# Reading side-chain swaps in a minibinder for a putative acyl carrier protein

The target is a putative acyl carrier protein from Parvularculaceae.

Target sequence: MNSADIDRAVVGILERFTDDWGVDHQITPDSQIVADLEFESIDVIQLVVAIEQHFGIRNMGFDELLMKDGKYVDDLTVRQIADFINKKINGA

Starting minibinder: QLFFEFFRDRPERQAVFRRAAERLREGGGEGGDFEFDENDPLVREAFAEIDERVERRARNASPERQRALKRQYRQSAVRLLYLIAEAEAAQ

Modelled complex:
């Protein structure tokens, strides 16, 4: 699966959340899911679940994505999420 | 935000959600939903708050979709509490 396919899948997954909420956000690779898309911490957990289900991957190690320097990150960009998935699917 | 307020200053609620996580691990099973005693008034009250949040937030979702989201968010509250507790222990 190439990077463009992963990018489209991530955007599509994120759009399901914003569609449920009834908000219209323009989603780009630089979009921040908390600051720009209004995700709260529990929504991020739901996003992880949705990603795992979409790609058929369990134990993706999302703590690696969610933590930096021993702390949970404040936000994530679409690019960061897609790059993480690409790493896990296609190897690093 | 909802889930920090959901657990803040509510040690009995936190304990109920921790027990659900601990029972799954003690059973040795991986994969599967956390199990709650839905006859417990503390569980019912907590679920009502989660369900209300889903109804307000996901107002554009179909009734069937909202029901699924409610089930999912109840499960995710356990994972969030666990992650918050681990972050606090690491500090």
């Amino acid at each position: 699966m190439n990077s463009a396919d992963i990018d489209r899948a991530v955007v599509g997954i994120l759009e399901r959340f914003t569609d449920d909420w009834g908000v219209d956000h323009q989603i780009t690779p630089d979009s921040q899911i908390v600051a720009d898309l209004e995700f709260e911490s529990i929504d991020v957990i739901q996003l992880v679940v949705a990603i795992e289900q979409h790609f058929g991957i369990r134990n993706m190690g999302f703590d690696e994505l969610l933590m930096k320097d021993g702390k949970y990150v404040d936000d994530l960009t679409v690019r960061q999420i897609a790059d993480f998935i690409n790493k896990k699917i296609n190897g690093a | 935000q909802l889930f920090f307020e959901f657990f803040r200053d509510r040690p009995e609620r936190q304990a109920v959600f921790r027990r659900a996580a601990e029972r799954l691990r003690e059973g040795g099973g991986e994969g599967g939903d956390f199990e709650f005693d839905e006859n417990d008034p503390l569980v019912r009250e907590a679920f009502a708050e989660i369900d209300e949040r889903v109804e307000r937030r996901a107002r554009n979702a179909s009734p069937e979709r909202q029901r699924a989201l409610k089930r999912q968010y109840r499960q995710s509250a356990v994972r969030l509490l666990y992650l918050i507790a681990e972050a606090e222990a690491a500090q």

The structures and binding effects described here may be plausible, but all are computed and none is measured.

## S76A + L80Q

Is predicted binding stronger or weaker with S76A + L80Q than at the start? Stronger. Both swaps sit in the binder's third helix. S76 hydrogen-bonded to the target's Q46 and touched I45; alanine gives up the bond and nestles against I42 and Q46. Binder L80 leaned on target I42, whereas glutamine lies along I45 and hydrogen-bonds to S41. Glutamine may suit this meeting of greasy and polar surface, though the swaps share the credit. Both are carried forward.

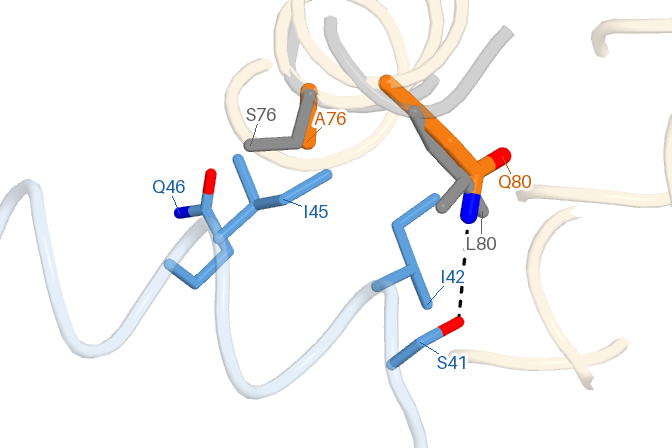
S76A + L80Q near target S41, I42, I45 and Q46, with old side chains in gray, new ones in orange and target residues in blue. The close-ups each come from a single predicted structure, whose polar contacts are dashed; a bond that most other predictions lack is treated as absent in the text.

## L2D + Q80L + A87V

Would L2D + Q80L + A87V be a step backward? Yes, a large one, by prediction. Binder L2, in the opening loop, rested on target S41, which aspartate only grazes. Leucine at 80 keeps target I45 but cannot hydrogen-bond to S41. V87 gains contact with target M67, apparently too little to compensate. None is kept.

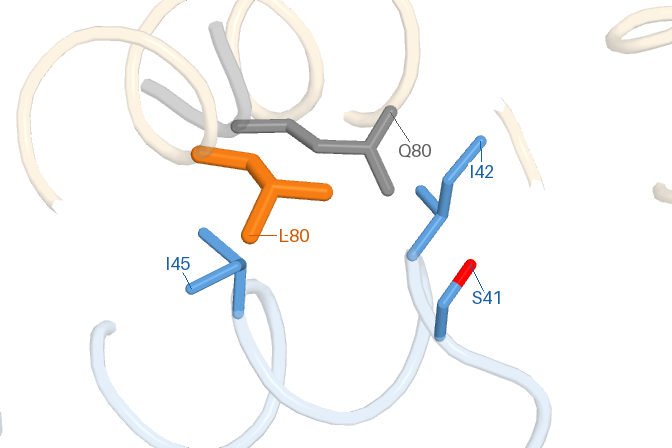
Q80L beside target S41, I42 and I45.

## Q72S + R79V + Q80Y

Would Q72S + R79V + Q80Y be preferred over the best design so far? No, it is predicted to bind far worse. In the binder's third helix, shortening Q72 to serine loses a hydrogen bond to target Q46. V79 adds target V49 to its I45 contact, and Y80 reaches target Y72 but drops the bond to S41. The added hydrophobic contact seems a poor trade for those bonds.

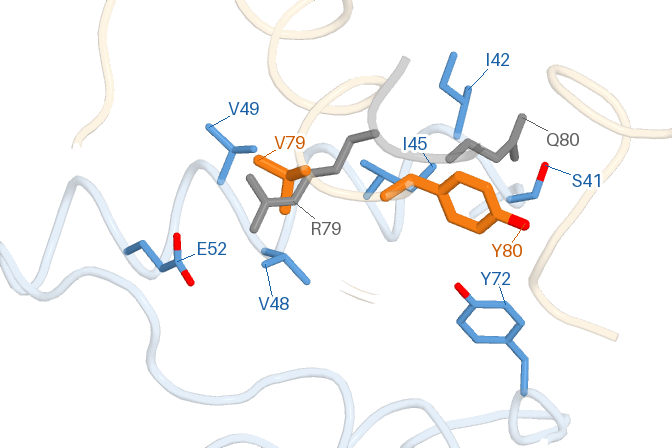
Q80Y + R79V among target S41, I45, V49 and Y72.

## R57K + L83M + E86L

Stronger or weaker: which describes R57K + L83M + E86L? Stronger, in the model. Lysine at 57, in the binder's second helix, retains arginine's contact with target W21, hydrogen bond to the E38 backbone and salt bridge to D43, and adds a bridge to E40. A flexible, positive side chain plausibly suits this acidic cluster.

Binder M83 keeps leucine's contacts with target I45 and Y72 and gains a backbone hydrogen bond to Y72. L86 merely brushes target D63, where glutamate made no lasting contact. No swap is isolated, and all three join the best design so far.

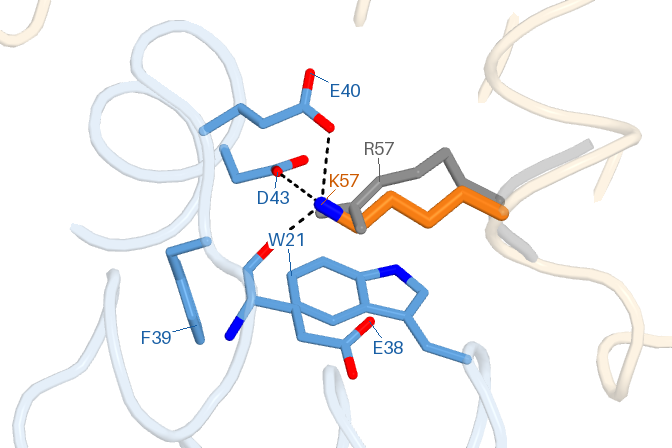
R57K beside target W21, E38, E40 and D43.

## R53H + M83F

Does R53H + M83F set the binder back? Yes, predicted binding worsens. In the binder's second helix, R53 formed salt bridges with target E40 and D43; histidine instead rests against E40 and I42 and hydrogen-bonds to D43. Binder F83 keeps target I45 and finds V48 but loses Y72. Either swap could be responsible, and both are set aside.

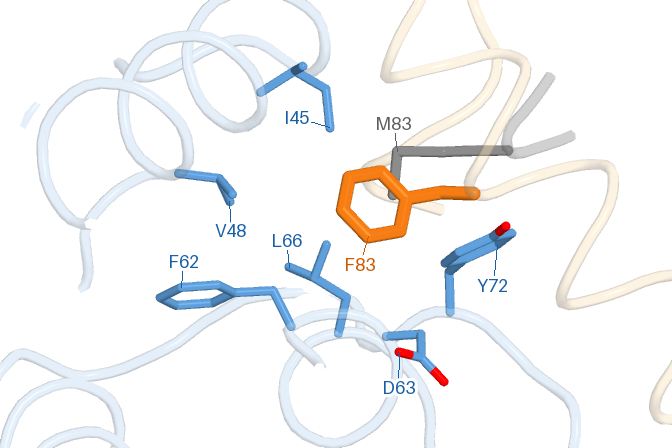
M83F near target I45, V48 and Y72.

## Q75I + M83F

Is Q75I + M83F preferable for engaging the target? No, the best design so far is expected to bind better. Binder position 75 makes no lasting target contact with either side chain, so suspicion falls on F83. Yet the ring keeps methionine's contacts and adds target D63 and L66, while binder Q91 loses its hydrogen bond to the target's G70 backbone. Perhaps the rigid ring fits less comfortably, but its contacts alone do not explain the decline.

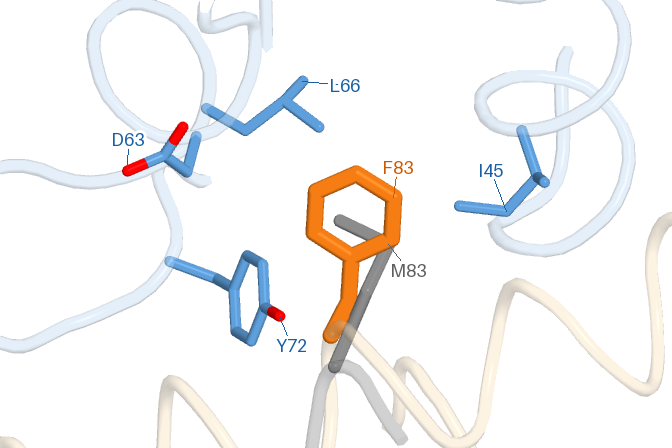
M83F beside target I45, D63, L66 and Y72.

## F3Y + L69A

Should we expect stronger or weaker binding from F3Y + L69A? Weaker. Binder F3 lay against target S41, I45 and Y72, whereas tyrosine only skims S41, possibly because its hydroxyl is awkward on that largely nonpolar patch. L69A removes a faint touch between the binder's third helix and target D20. Hydrogen bonds to target D19 and Q46 also vanish elsewhere.

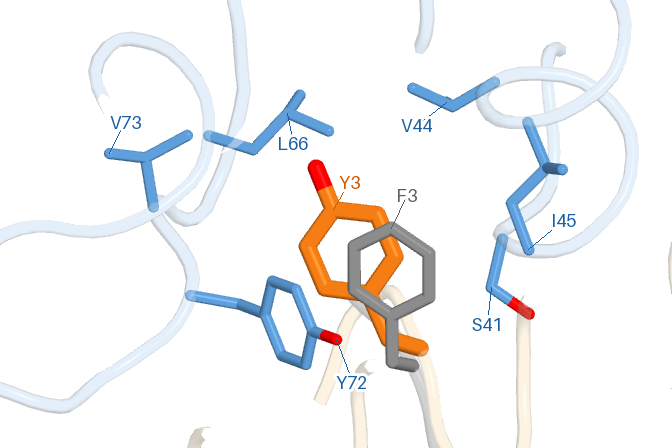
F3Y near target S41, I45 and Y72.

## K57E + R59Y

Would K57E + R59Y be a step backward? Yes, predicted binding falls sharply, and the model cannot place the binder reliably. Binder K57 paired with target E40 and D43, which would likely repel a glutamate. Binder R59, in the neighboring loop, hydrogen-bonded to the backbone of target D20 and W21. Without a dependable structure, tyrosine's effect there is unknown.

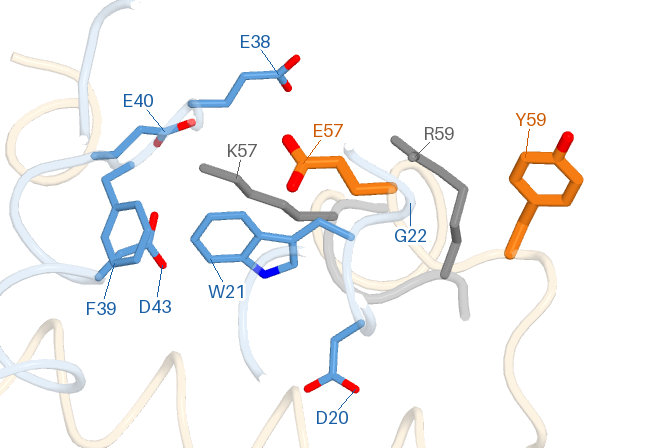
K57E + R59Y laid onto the earlier design's pose, near target D20, W21, E40 and D43.

## L2K + Y73W

Would L2K + Y73W be favored over the best design so far? No, its computed binding is much poorer. Binder L2 touched target S41 and V44, but lysine finds no steady partner. Y73, in the binder's third helix, lay against target I42, D43 and Q46 and hydrogen-bonded to D43. Tryptophan keeps I42 and Q46 but loses D43, presumably for want of tyrosine's hydroxyl.

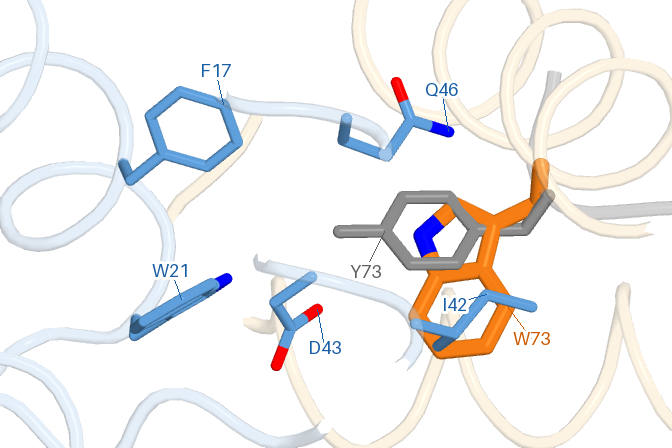
Y73W beside target I42, D43 and Q46.

## A58L + Y73K

Pick the word for A58L + Y73K: stronger or weaker? Much weaker, by prediction, with no trustworthy arrangement of the complex. Binder A58, in a loop, only grazed target D20 and W21, and leucine adds bulk there. Lysine at 73 might seem a match for target D43, but it sacrifices the ring that covered I42 and Q46. Without reliable new contacts, the cause remains open.

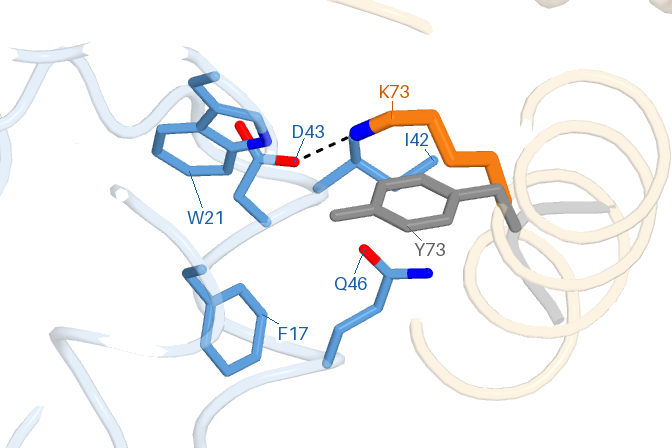
Y73K near target I42, D43 and Q46.

## K57V + Q91T

Does the binder lose ground with K57V + Q91T? Yes, a great deal in the model. Binder V57 still touches target W21 but forfeits the bonds to E38, E40 and D43. At the binder's tail, threonine loses glutamine's hydrogen bond to the target's G70 backbone. The W21 contact alone seems insufficient without a positive charge.

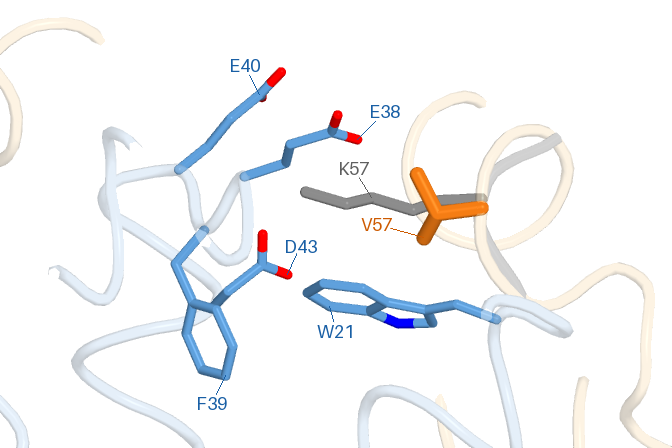
K57V beside target W21, E38, E40 and D43.

## F3Q + R53H

Would F3Q + R53H be preferred over the best design so far? Yes, it is predicted to bind better. Binder Q3 gives up phenylalanine's contacts with target I45 and Y72 and makes a backbone hydrogen bond to S41. The loop appears to resettle: binder F4 also bonds to S41 and covers I45 and Y72, while L2 reaches target V34 and Q1 meets D74.

Binder H53 again trades salt bridges for contact with target E40 and I42 and a hydrogen bond to D43. Its earlier poor showing may therefore reflect its partner, M83F. Both swaps are carried forward.

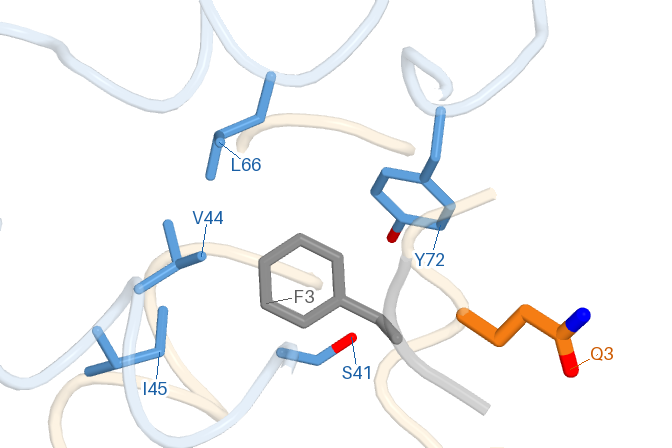
F3Q near target S41, I45 and Y72.

## Q80L + M83F

Is Q80L + M83F modelled as stronger or weaker? Weaker. Binder position 80 touches target I45 with either side chain; glutamine no longer bonds to S41 in the best design so far. Binder M83 now sits against target V48 and F62. Phenylalanine leaves V48 and spreads across I45, F62, D63 and L66, with a backbone hydrogen bond to Y72. The contacts offer no clear reason for the loss.

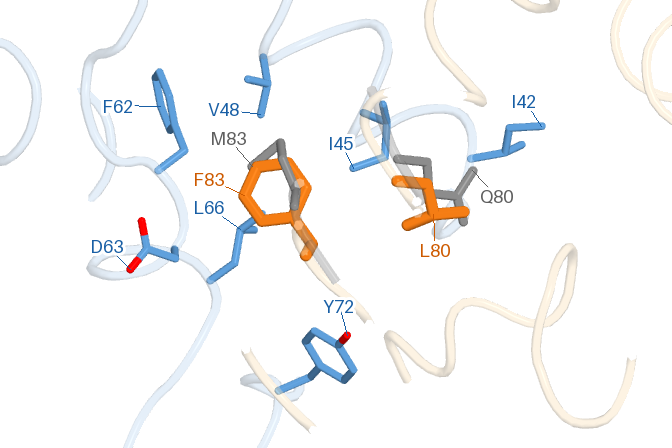
M83F + Q80L among target I45, V48, F62 and L66.

## I50L + A77G + M83F

Is I50L + A77G + M83F a move backward? Yes, computed binding declines. Binder position 50, in the second helix, grazes target I42 before and after. G77 newly brushes I42, though glycine may loosen the binder's third helix. F83 keeps target V48 and F62 and adds I45, D63 and L66, while binder Q91 loses its bond to target G70. Every variant with F83 has fared worse, suggesting that broader contact need not mean better fit.

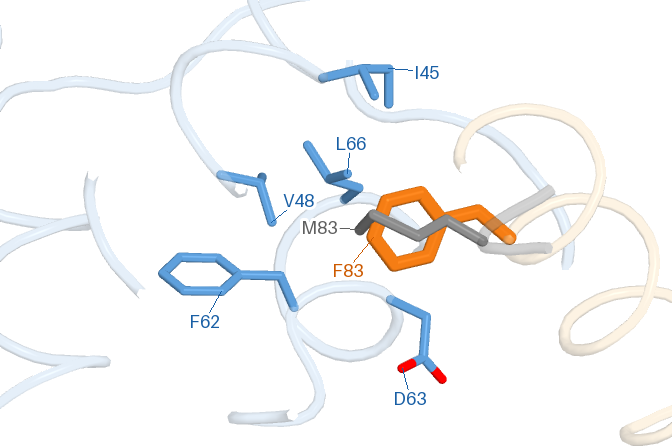
M83F beside target I45, V48, F62, D63 and L66.

## L2A + M83A

Would you choose L2A + M83A for engaging the target? The predictions favor the best design so far. Binder L2 covered target V34, S41 and V44, and M83 covered V48 and F62; neither alanine holds a contact. The binder shifts, and its Q3 and F4 lose their backbone bonds to target S41. The longer hydrophobic side chains probably help hold it in place.

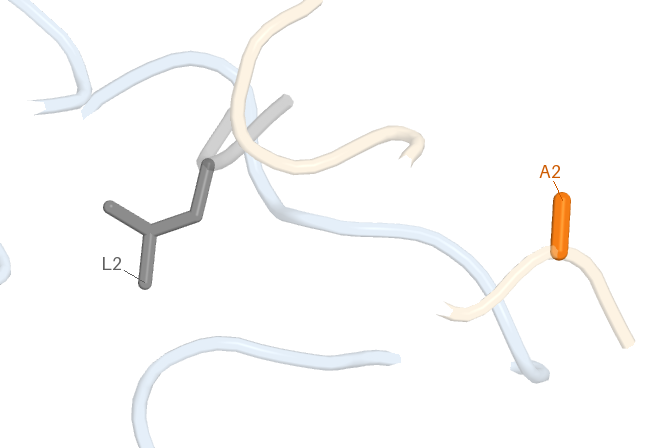
L2A, with the old binder laid onto the new pose and no target residue close enough to draw.

## L2K + K57P

Stronger or weaker with L2K + K57P? Far weaker, according to the model. Binder K2 abandons target V34, S41 and V44 for E40. P57 retains target W21 but loses the bonds to E38, E40 and D43, and proline may also distort the binder's second helix. Binder R56 loses its salt bridge to target E40 as well.

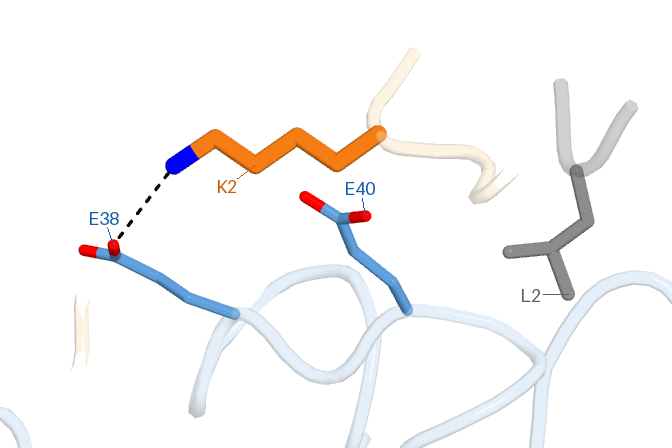
L2K near target E38 and E40, with the old binder laid onto the new pose.

## H53E + E88Y

Would H53E + E88Y be a step backward? Yes, a large predicted one. Binder H53 rested on target E40 and I42 and hydrogen-bonded to D43; glutamate instead brings a negative charge close to E40. Binder E88, in the third helix, only grazed target Y72, and tyrosine makes no lasting contact. Repulsion at 53 is the likelier cause.

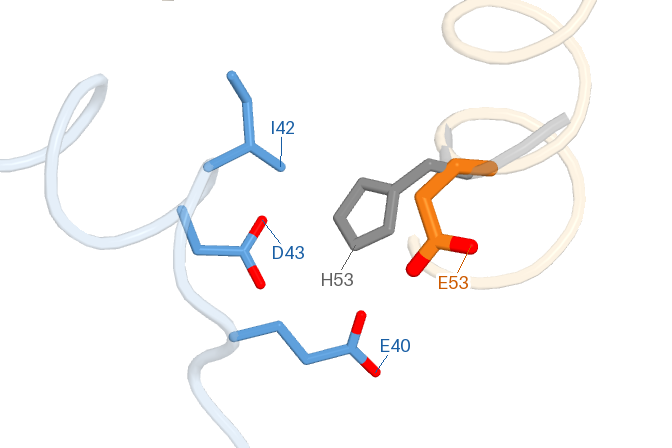
H53E beside target E40, I42 and D43.

## What the predictions favor

The best design overall carries F3Q + R53H + S76A + R57K + L80Q + L83M + E86L. It is predicted to bind far better than the start, with a confidently modelled interface.

Final minibinder: QLQFEFFRDRPERQAVFRRAAERLREGGGEGGDFEFDENDPLVREAFAEIDEHVERKARNASPERQRALKRQYRQAAVRQLYMIALAEAAQ

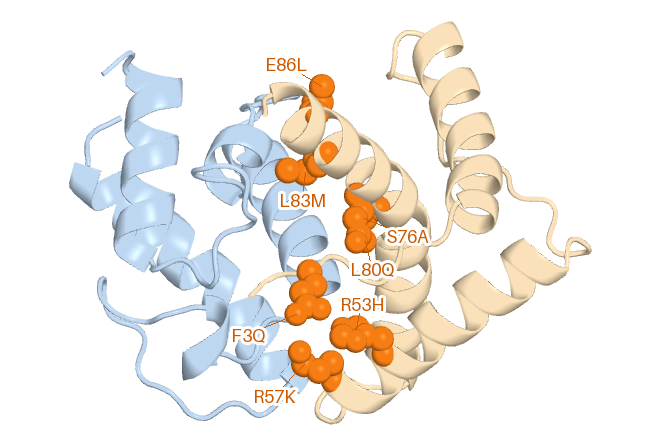
The final complex, with the target pale blue, the binder pale orange and side chains that differ from the start as orange spheres.

Toward the target's acidic E40 and D43, the predictions favor a long, positive side chain at binder 57, lysine in the best design, and a hydrogen-bond donor such as histidine at 53. Tyrosine at binder 73 both covers target I42 and bonds to D43. Binder R56, R65 and R79 add salt bridges to target E40, D20 and E52, respectively.

On the target's hydrophobic surface, the favored binder has leucine at 2 against V34 and V44, F4 against I45 and Y72, and flexible methionine at 83 against V48 and F62. Glutamine is favored at binder 80, beside target I45, and at 3, where the backbone bonds to target S41.

The predictions argue against glutamate at binder 53 or 57, valine or proline at 57, charged or tiny side chains at 2, tryptophan or lysine at 73, leucine or tyrosine at 80, and phenylalanine or alanine at 83. Because every variant combined swaps, the preferences seen repeatedly, at 2, 57, 80 and 83, are the best supported.